# Side-chain edits in a minibinder against an LprI-like domain protein

The target was a lysozyme inhibitor LprI-like N-terminal domain-containing protein from Hyphomicrobiales, and the sequence used may represent one domain of it. The site was mostly helical, combining a hydrophobic stretch near the N terminus with a surface of mixed polar and nonpolar side chains.

Target sequence: MRFLLSSLATLILAVPLYAGTARAADDCANAEDQATMNACAGKAFDAADKKLNDAYRQIERRLKDNAASKKLLVNAQRAWVAFRDAECSFQGGPPADAGSTYPMVVASCQASLTNNRLKDLQGYLNCTDADTDCPVPAAR

The binder was an 84-residue protein with three helices.

Starting sequence: DSEAETEKKIRDYQHLVRQHVRVMRFLVQEISDEAVAFAQAQVAHLIRQAEELFPDPEKLEEMLEFLEEELADVLAEFAEKIAQ

Co-folded model of the target and the binder:
Amino acid sequence: MRFLLSSLATLILAVPLYAGTARAADDCANAEDQATMNACAGKAFDAADKKLNDAYRQIERRLKDNAASKKLLVNAQRAWVAFRDAECSFQGGPPADAGSTYPMVVASCQASLTNNRLKDLQGYLNCTDADTDCPVPAAR
Amino acid sequence: DSEAETEKKIRDYQHLVRQHVRVMRFLVQEISDEAVAFAQAQVAHLIRQAEELFPDPEKLEEMLEFLEEELADVLAEFAEKIAQ
Repeated sequence: MRFLLSSLATLILAVPLYAGTARAADDCANAEDQATMNACAGKAFDAADKKLNDAYRQIERRLKDNAASKKLLVNAQRAWVAFRDAECSFQGGPPADAGSTYPMVVASCQASLTNNRLKDLQGYLNCTDADTDCPVPAAR
Repeated sequence: DSEAETEKKIRDYQHLVRQHVRVMRFLVQEISDEAVAFAQAQVAHLIRQAEELFPDPEKLEEMLEFLEEELADVLAEFAEKIAQ
């Protein structure tokens, strides 16, 4: 069992150095069953979704005087949500075949895609007046 | 357990491992203390499940070798990202 001790030692050593400020609420570090791990994955998706919605609303505000661009943004975001859900359902597989890990796999996929989309929206929010290719006006 | 029952346990365990590894691959793309801690909990869970499902030492060793093989790349990615 030498490989498992090495793997656990690597993860254990990194965590104590960074976890000096303990969080007392829901403790996914202590998840011991699949149902709890499924819930933790759902929580990660909810957190990513909240950040994405915040970035999206900021872009909407910058587009308040450009109804055509705002309509394009709405359409792009709706298409992206549909893609997220379809892709993550595909990755999770048919629910009848996926077993008890299905909610964990789907929610983790959704969180990952949401974090990637967040980076795209944050990129738009960071455009400067020099960025002529950016669809979002610079912050003032 | 019959040979057929043992083969089903092996398939179910391998499926469990692969699904948890997929989740760890997502976690490593957004590394955090929470992501590392969750991945550690997943590894501990997979070890406990192997021990529970395979009381025969030979089969347990085979399944833990499978687990190591499946974890190798993603744990290396965690180690690399933590060091950054």

All structures, contacts and outcomes described here were predicted by a model, and none was measured in an experiment. Each step applied several edits to the parent sequence, meaning the best binder up to that point, and was judged against it.

## Step 1

The edits were Gln42 to Arg, Glu68 to Leu and Ala79 to Ser. Gln42, on helix 2, had grazed target Met37 and Met104. On helix 3, Glu68 had grazed target Phe3, and Ala79 had no stable contact.

The predicted effect was strongly negative. Arg42 hydrogen-bonded to the target Ala31 backbone and lay against Met37, while Leu68 met target Leu8. A charge beside methionine may have been costly, but no edit was isolated.

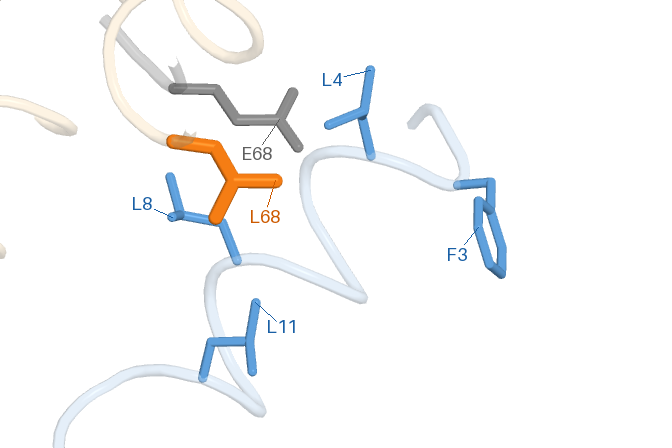
Glu68 to Leu, with the old side chain in gray, the new one in orange, and target Phe3, Leu4, Leu8 and Leu11 in blue. In every panel, a dashed line is a polar contact in that particular model; the discussion ignores those that don't recur across predictions.

## Step 2

This step combined Leu16 to Gly, Phe26 to Tyr and Glu68 to Asp. On helix 1, Leu16 had brushed target Gln34 and Thr101, and Phe26 had covered target Ser108, Cys109 and Ser112. Glu68 had grazed target Phe3.

The predicted effect was neutral, so the parent sequence stayed. Tyr26 and Asp68 hydrogen-bonded to target Gln91 and Ser7, respectively. Binder Arg22 lost its bond to the Gln91 backbone, possibly offsetting these gains.

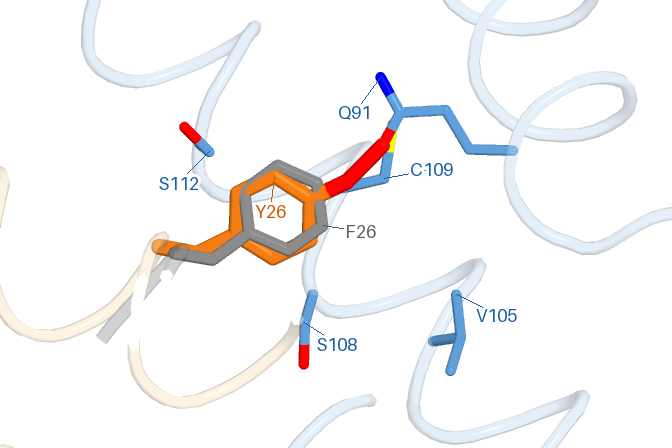
Phe26 to Tyr, with target Gln91, Ser108, Cys109 and Ser112.

## Step 3

Leu16 to Val was paired with Ile82 to Thr. Leu16 had lightly touched target Gln34 and Thr101, whereas Ile82, on helix 3, had no steady partner.

Little changed in the prediction. Val16 rested against target Thr101 and Thr82 remained free, suggesting that this added contact mattered little.

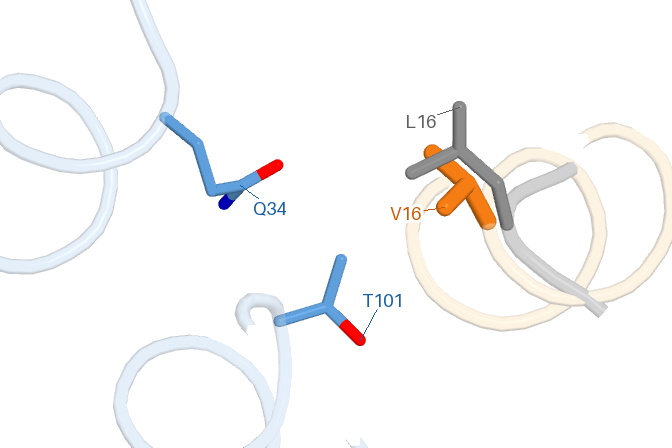
Leu16 to Val, with target Gln34 and Thr101.

## Step 4

The edits were Arg22 to Tyr, Glu30 to Lys and Ala79 to Ser. Arg22, on helix 1, had bonded to the target Gln91 backbone. Glu30, in the following loop, had touched target Asn115 and formed a salt bridge with Lys119. Ala79 had no partner.

Together they had a negative predicted effect. Tyr22 bonded to target Gln91 and met Val105, while Lys30 kept only the Asn115 contact. Repulsion between Lys30 and target Lys119 was one plausible cause.

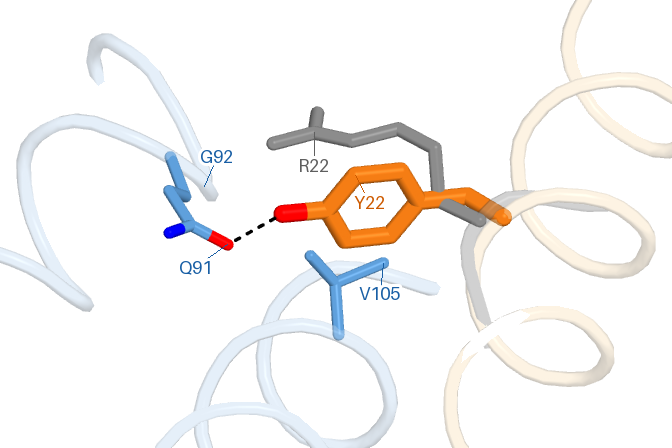
Arg22 to Tyr, with target Gln91, Gly92 and Val105.

## Step 5

Val23 to Asn accompanied Phe78 to Val. Val23, on helix 1, had nestled against target Met104, Val105 and Ser108. Phe78, on helix 3, had no lasting target contact.

The predicted effect was large and negative, and the binder could not be placed reliably on the target. Burying a polar amide in a mostly nonpolar patch may have been unfavorable, or removing the phenylalanine may have loosened the binder's own fold.

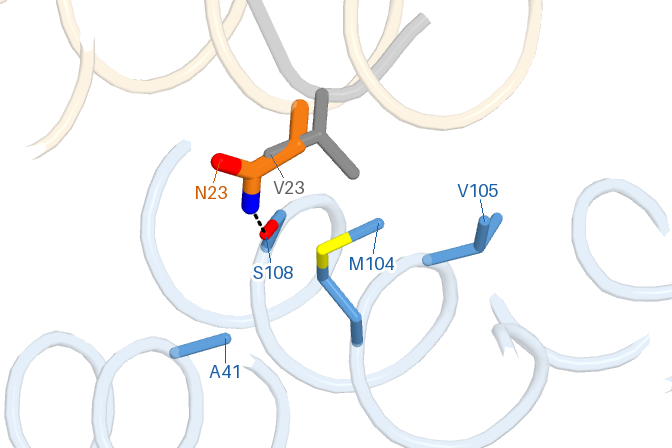
Val23 to Asn, with target Ala41, Met104, Val105 and Ser108.

## Step 6

This step joined Glu30 to Gln with Phe38 to Trp. Glu30 had engaged target Asn115 and Lys119, and Phe38, on helix 2, had rested on target Met37 and Cys40.

A strongly negative predicted effect followed. Gln30 exchanged the salt bridge for a hydrogen bond to target Asn116. Trp38 touched target Cys28, Cys40 and Ala41 but left Met37, so the larger ring may have fitted poorly, although either edit could have contributed.

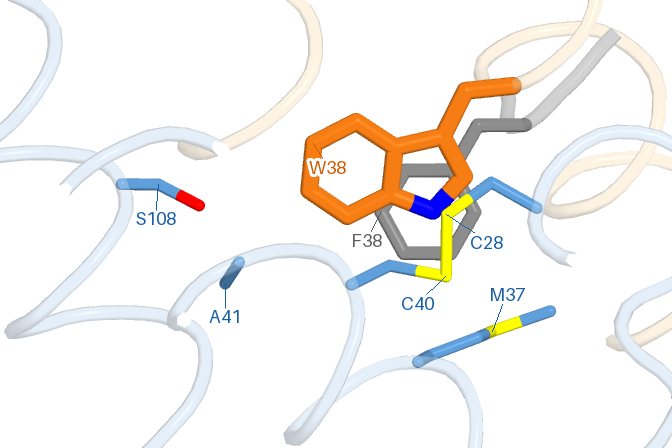
Phe38 to Trp, with target Cys28, Met37, Cys40 and Ala41.

## Step 7

Both edits, Glu68 to Leu and Ala79 to Gln, lay on helix 3. Only Glu68 had reached the target, marginally, at Phe3.

The predicted effect was negligible, and neither new residue held a target contact. Because Leu68 was tolerated here, the loss in step 1 more likely involved Arg42, Ser79 or the combination.

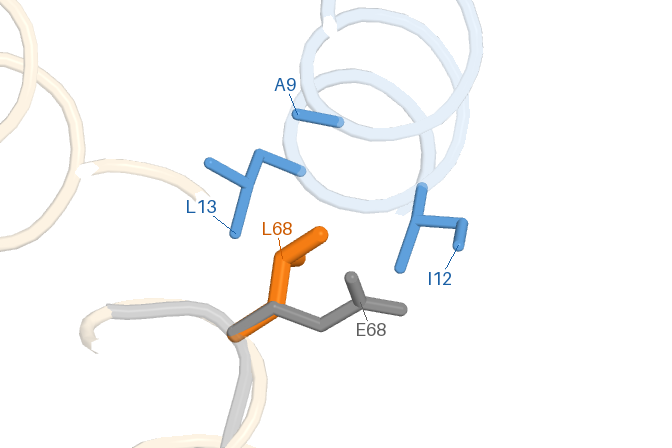
Glu68 to Leu, with the old binder superimposed on the new pose, and target Ala9, Ile12 and Leu13.

## Step 8

The edits were Val36 to Tyr, Ala37 to Leu and Glu61 to Leu. On helix 2, Val36 had contacted target Val15, and Ala37 target Ala29. Glu61, on helix 3, had skimmed target Met1.

Overall, the predicted effect was neutral. Leu37 reached target Tyr18 as well as Ala29, while Tyr36 and Leu61 made only faint contacts. Binder Glu30 traded its salt bridge for a hydrogen bond to target Asn115, suggesting that the charge pair was replaceable.

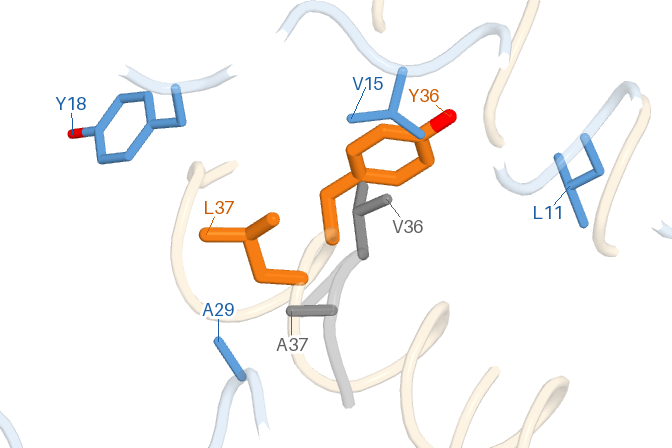
Val36 to Tyr and Ala37 to Leu, with target Leu11, Val15, Tyr18 and Ala29.

## Step 9

Phe38 to Tyr came with Gln42 to Ile. Phe38 had lain against target Met37 and Cys40, and Gln42 had just reached target Met37 and Met104.

The pair's predicted effect was negative. Tyr38 kept both contacts and bonded to the backbone of target Met37, a residue Ile42 also touched. However, binder His15 lost its hydrogen bond to target Ala98, and binder Val23 left target Val105. The edits may have shifted how helix 1 sat.

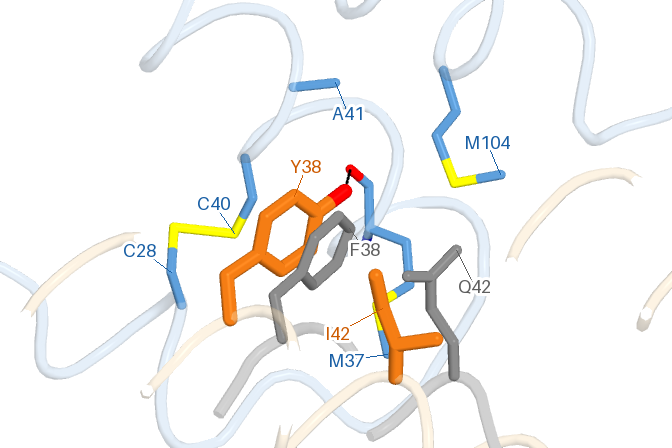
Phe38 to Tyr and Gln42 to Ile, with target Met37, Cys40 and Met104.

## Step 10

The edits were Gln19 to Trp and His45 to Tyr. Gln19, on helix 1, had contacted target Thr101 and Val105, and His45, on helix 2, target Asp33 and Met37.

The predicted effect was negative. Trp19 added target Gly92 and Ala98 to its contacts, and Tyr45 added target Glu32, but binder His15 lost its bond to the Ala98 backbone. The bulky indole may have crowded that region.

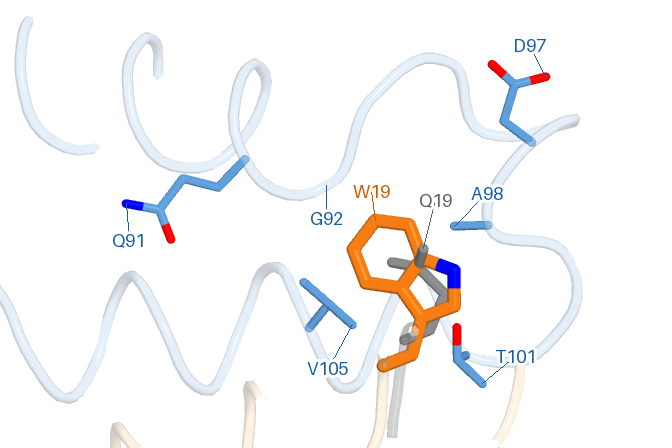
Gln19 to Trp, with target Gly92, Ala98, Thr101 and Val105.

## Step 11

Phe26 to Ile was combined with Asp33 to Pro. Phe26 had covered target Ser108, Cys109 and Ser112, while binder Asp33, at the start of helix 2, had grazed target Tyr18.

The predicted effect was positive, and this variant became the parent sequence. Ile26 retained target Ser108 and Cys109, and Pro33 settled against target Tyr18 and Ala22. Binder Val36, Phe38 and Gln40 gained contacts with target Tyr18, Met104 and Val15, respectively. Proline suits the first turn of a helix and may have matched this nonpolar surface better than aspartate, although the two edits were not separated.

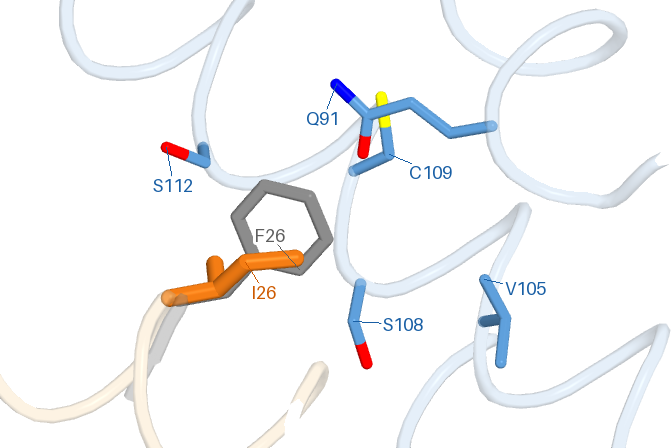
Phe26 to Ile, with target Ser108, Cys109 and Ser112.

## Step 12

The edits were Arg22 to Lys, Glu30 to Asn and His45 to Phe. In the new parent sequence, Arg22 had brushed target Gln91 and Val105, Glu30 had bonded to target Asn115, and His45 had touched target Asp33 and Met37.

With a positive predicted effect, all three were carried forward. Lys22 bonded to the target Gln91 backbone, and Asn30 to target Ser112, Asn116 and Lys119. Phe45 spanned target Glu32, Asp33, Gln34 and Met37. Both the hydrogen bonds and the broader ring contact plausibly helped.

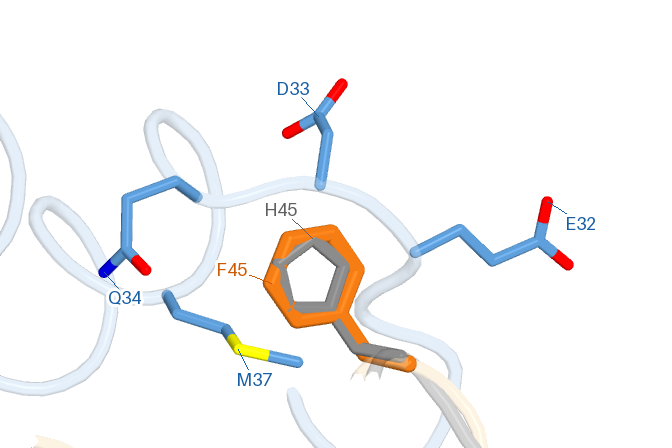
His45 to Phe, with target Glu32, Asp33, Gln34 and Met37.

## Step 13

This step paired Leu16 to Phe with Leu64 to Phe. Leu16 had skimmed target Gln34 and Thr101, and Leu64, on helix 3, had no stable contact in this parent sequence.

The predicted effect proved neutral. Phe16 engaged both target residues more fully and Phe64 stayed free. Loss of the bond between binder His15 and target Ala98 may have canceled any gain.

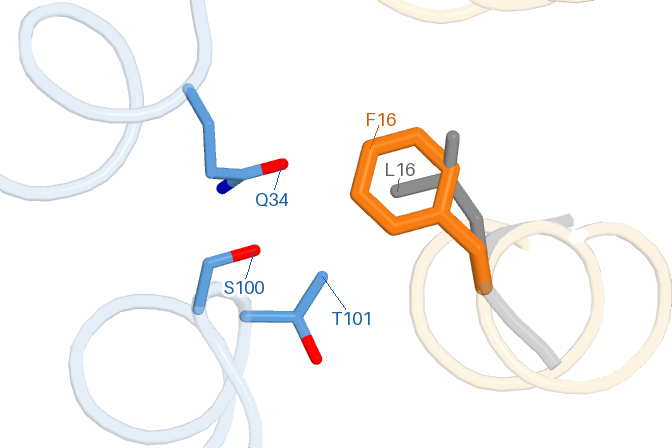
Leu16 to Phe, with target Gln34, Ser100 and Thr101.

## Step 14

The edits were Asn30 to Thr, Pro33 to Phe and Ala37 to Leu. Asn30 had bonded to target Ser112, Asn116 and Lys119. Pro33 had met target Tyr18 and Ala22, and Ala37 target Ala29.

Their predicted effect was negative. Thr30 kept only Ser112, Phe33 moved to target Leu17 and Thr21, and Leu37 lost Ala29. Since Leu37 had been tolerated in step 8, the reduced hydrogen bonding or the bulk of Phe33 seemed likelier causes.

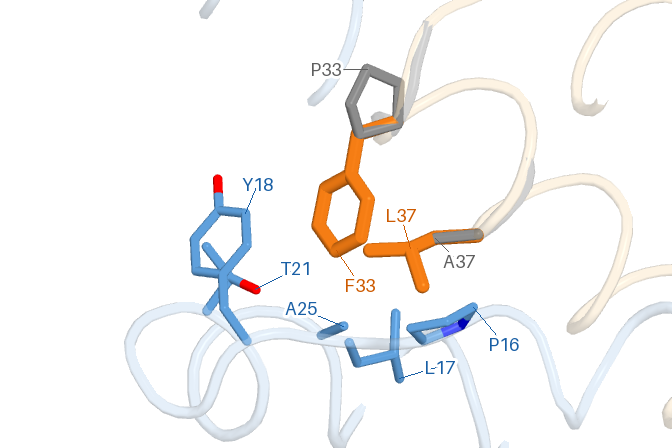
Pro33 to Phe and Ala37 to Leu, with the old binder superimposed on the new pose, and target Leu17, Tyr18, Thr21 and Ala25.

## Step 15

Phe45 to Tyr accompanied Glu68 to Gln. Phe45 had spanned target Glu32, Asp33, Gln34 and Met37, and Glu68 had rested on target Leu4.

No appreciable effect was predicted. Tyr45 preserved the ring's contacts, and Gln68 added a hydrogen bond to target Ser7. Either ring appeared acceptable, which pointed toward Trp19 as the liability in step 10.

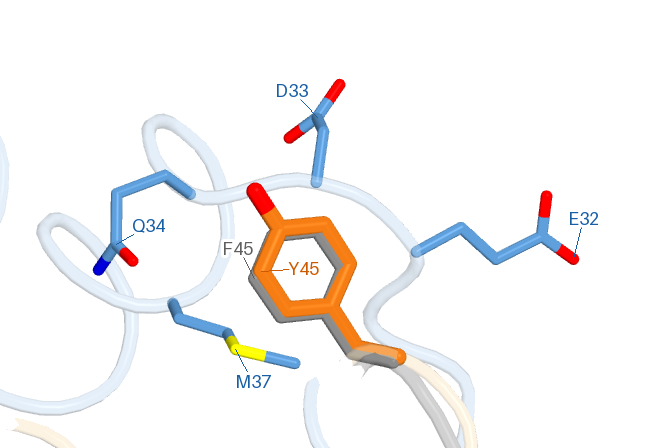
Phe45 to Tyr, with target Glu32, Asp33, Gln34 and Met37.

## Step 16

The edits were Ser32 to Phe, Glu65 to Val and Ile82 to Met. Loop residue Ser32 had grazed target Tyr18, against which Ile82 also lay. Glu65, on helix 3, had no steady partner.

The predicted effect was strongly negative. None of the new residues held a target contact, and binder His15 and Arg48 lost their bonds to the target backbone. Disturbed packing around Tyr18 may have contributed, as may newly exposed nonpolar surface.

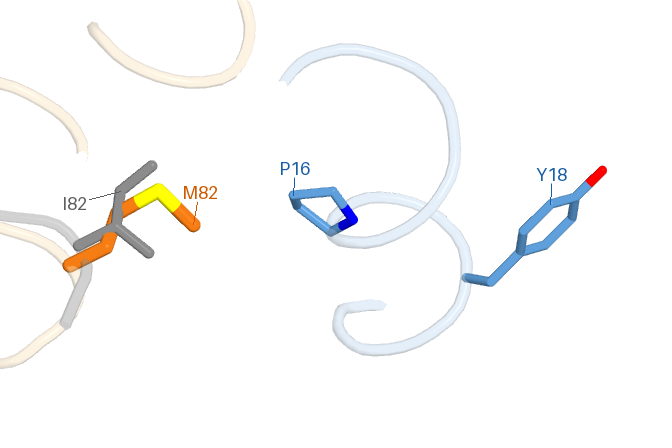
Ile82 to Met, with target Pro16 and Tyr18.

## Step 17

Helix 2 received Glu34 to Val, Val43 to Tyr and Phe45 to Thr. Glu34 had brushed target Ala22, Val43 had no stable contact, and Phe45 had covered target Glu32, Asp33, Gln34 and Met37.

A large negative effect was predicted. Val34 made no steady contact, Tyr43 reached target Ala9, and Thr45 retained only Met37. Losing the ring's broad contact was a likely cause, though it was not tested alone.

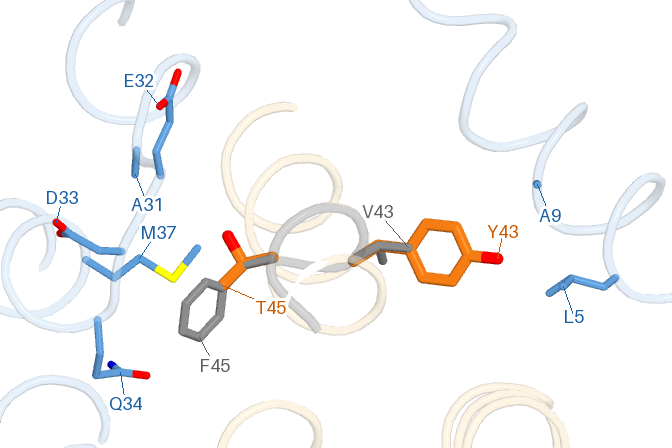
Phe45 to Thr and Val43 to Tyr, with target Ala9, Glu32, Asp33, Gln34 and Met37.

## The best design and what the predictions favored

The sequence from step 12 ranked highest, far above the start in the predictions. It carried Arg22 to Lys, Phe26 to Ile, Glu30 to Asn, Asp33 to Pro and His45 to Phe, and its interface was modelled with confidence.

Final sequence: DSEAETEKKIRDYQHLVRQHVKVMRILVQNISPEAVAFAQAQVAFLIRQAEELFPDPEKLEEMLEFLEEELADVLAEFAEKIAQ

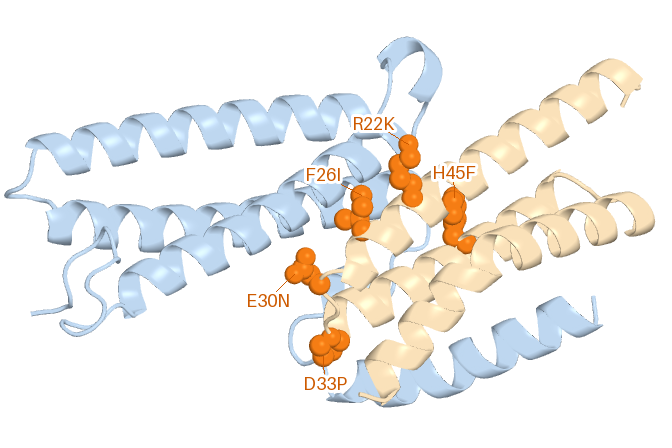
The final complex, with the target in pale blue, the binder in pale orange and side chains that differ from the start as orange spheres.

On helix 1, the predictions favored compact nonpolar residues, Val23 and Ile26, against the target helix bearing Met104, Val105, Ser108 and Cys109. Polar residues surrounded them: binder His15, His20 and Lys22 bonded to target Ala98, Gln34 and Gln91, respectively. In the loop, the short amide of Asn30 suited target Ser112, Asn116 and Lys119.

On helix 2, the favored arrangement placed Pro33 against target Tyr18, Phe38 against target Met37, Cys40 and Met104, and Phe or Tyr at position 45 across target Glu32 to Gln34 and Met37. Helix 3 made fewer contacts, including Ile82 with target Tyr18. Binder positions 16 and 68 tolerated varied side chains.

Because edits always came in groups, the warnings remained inferences. The predictions disfavored variants with a polar residue at binder position 23, a positive charge at 30 or 42, a large ring at 19, 32 or 33, a ring larger than that of Phe at 38, or a small residue at 45. Added contacts alone were a poor guide, particularly when established ones were lost elsewhere.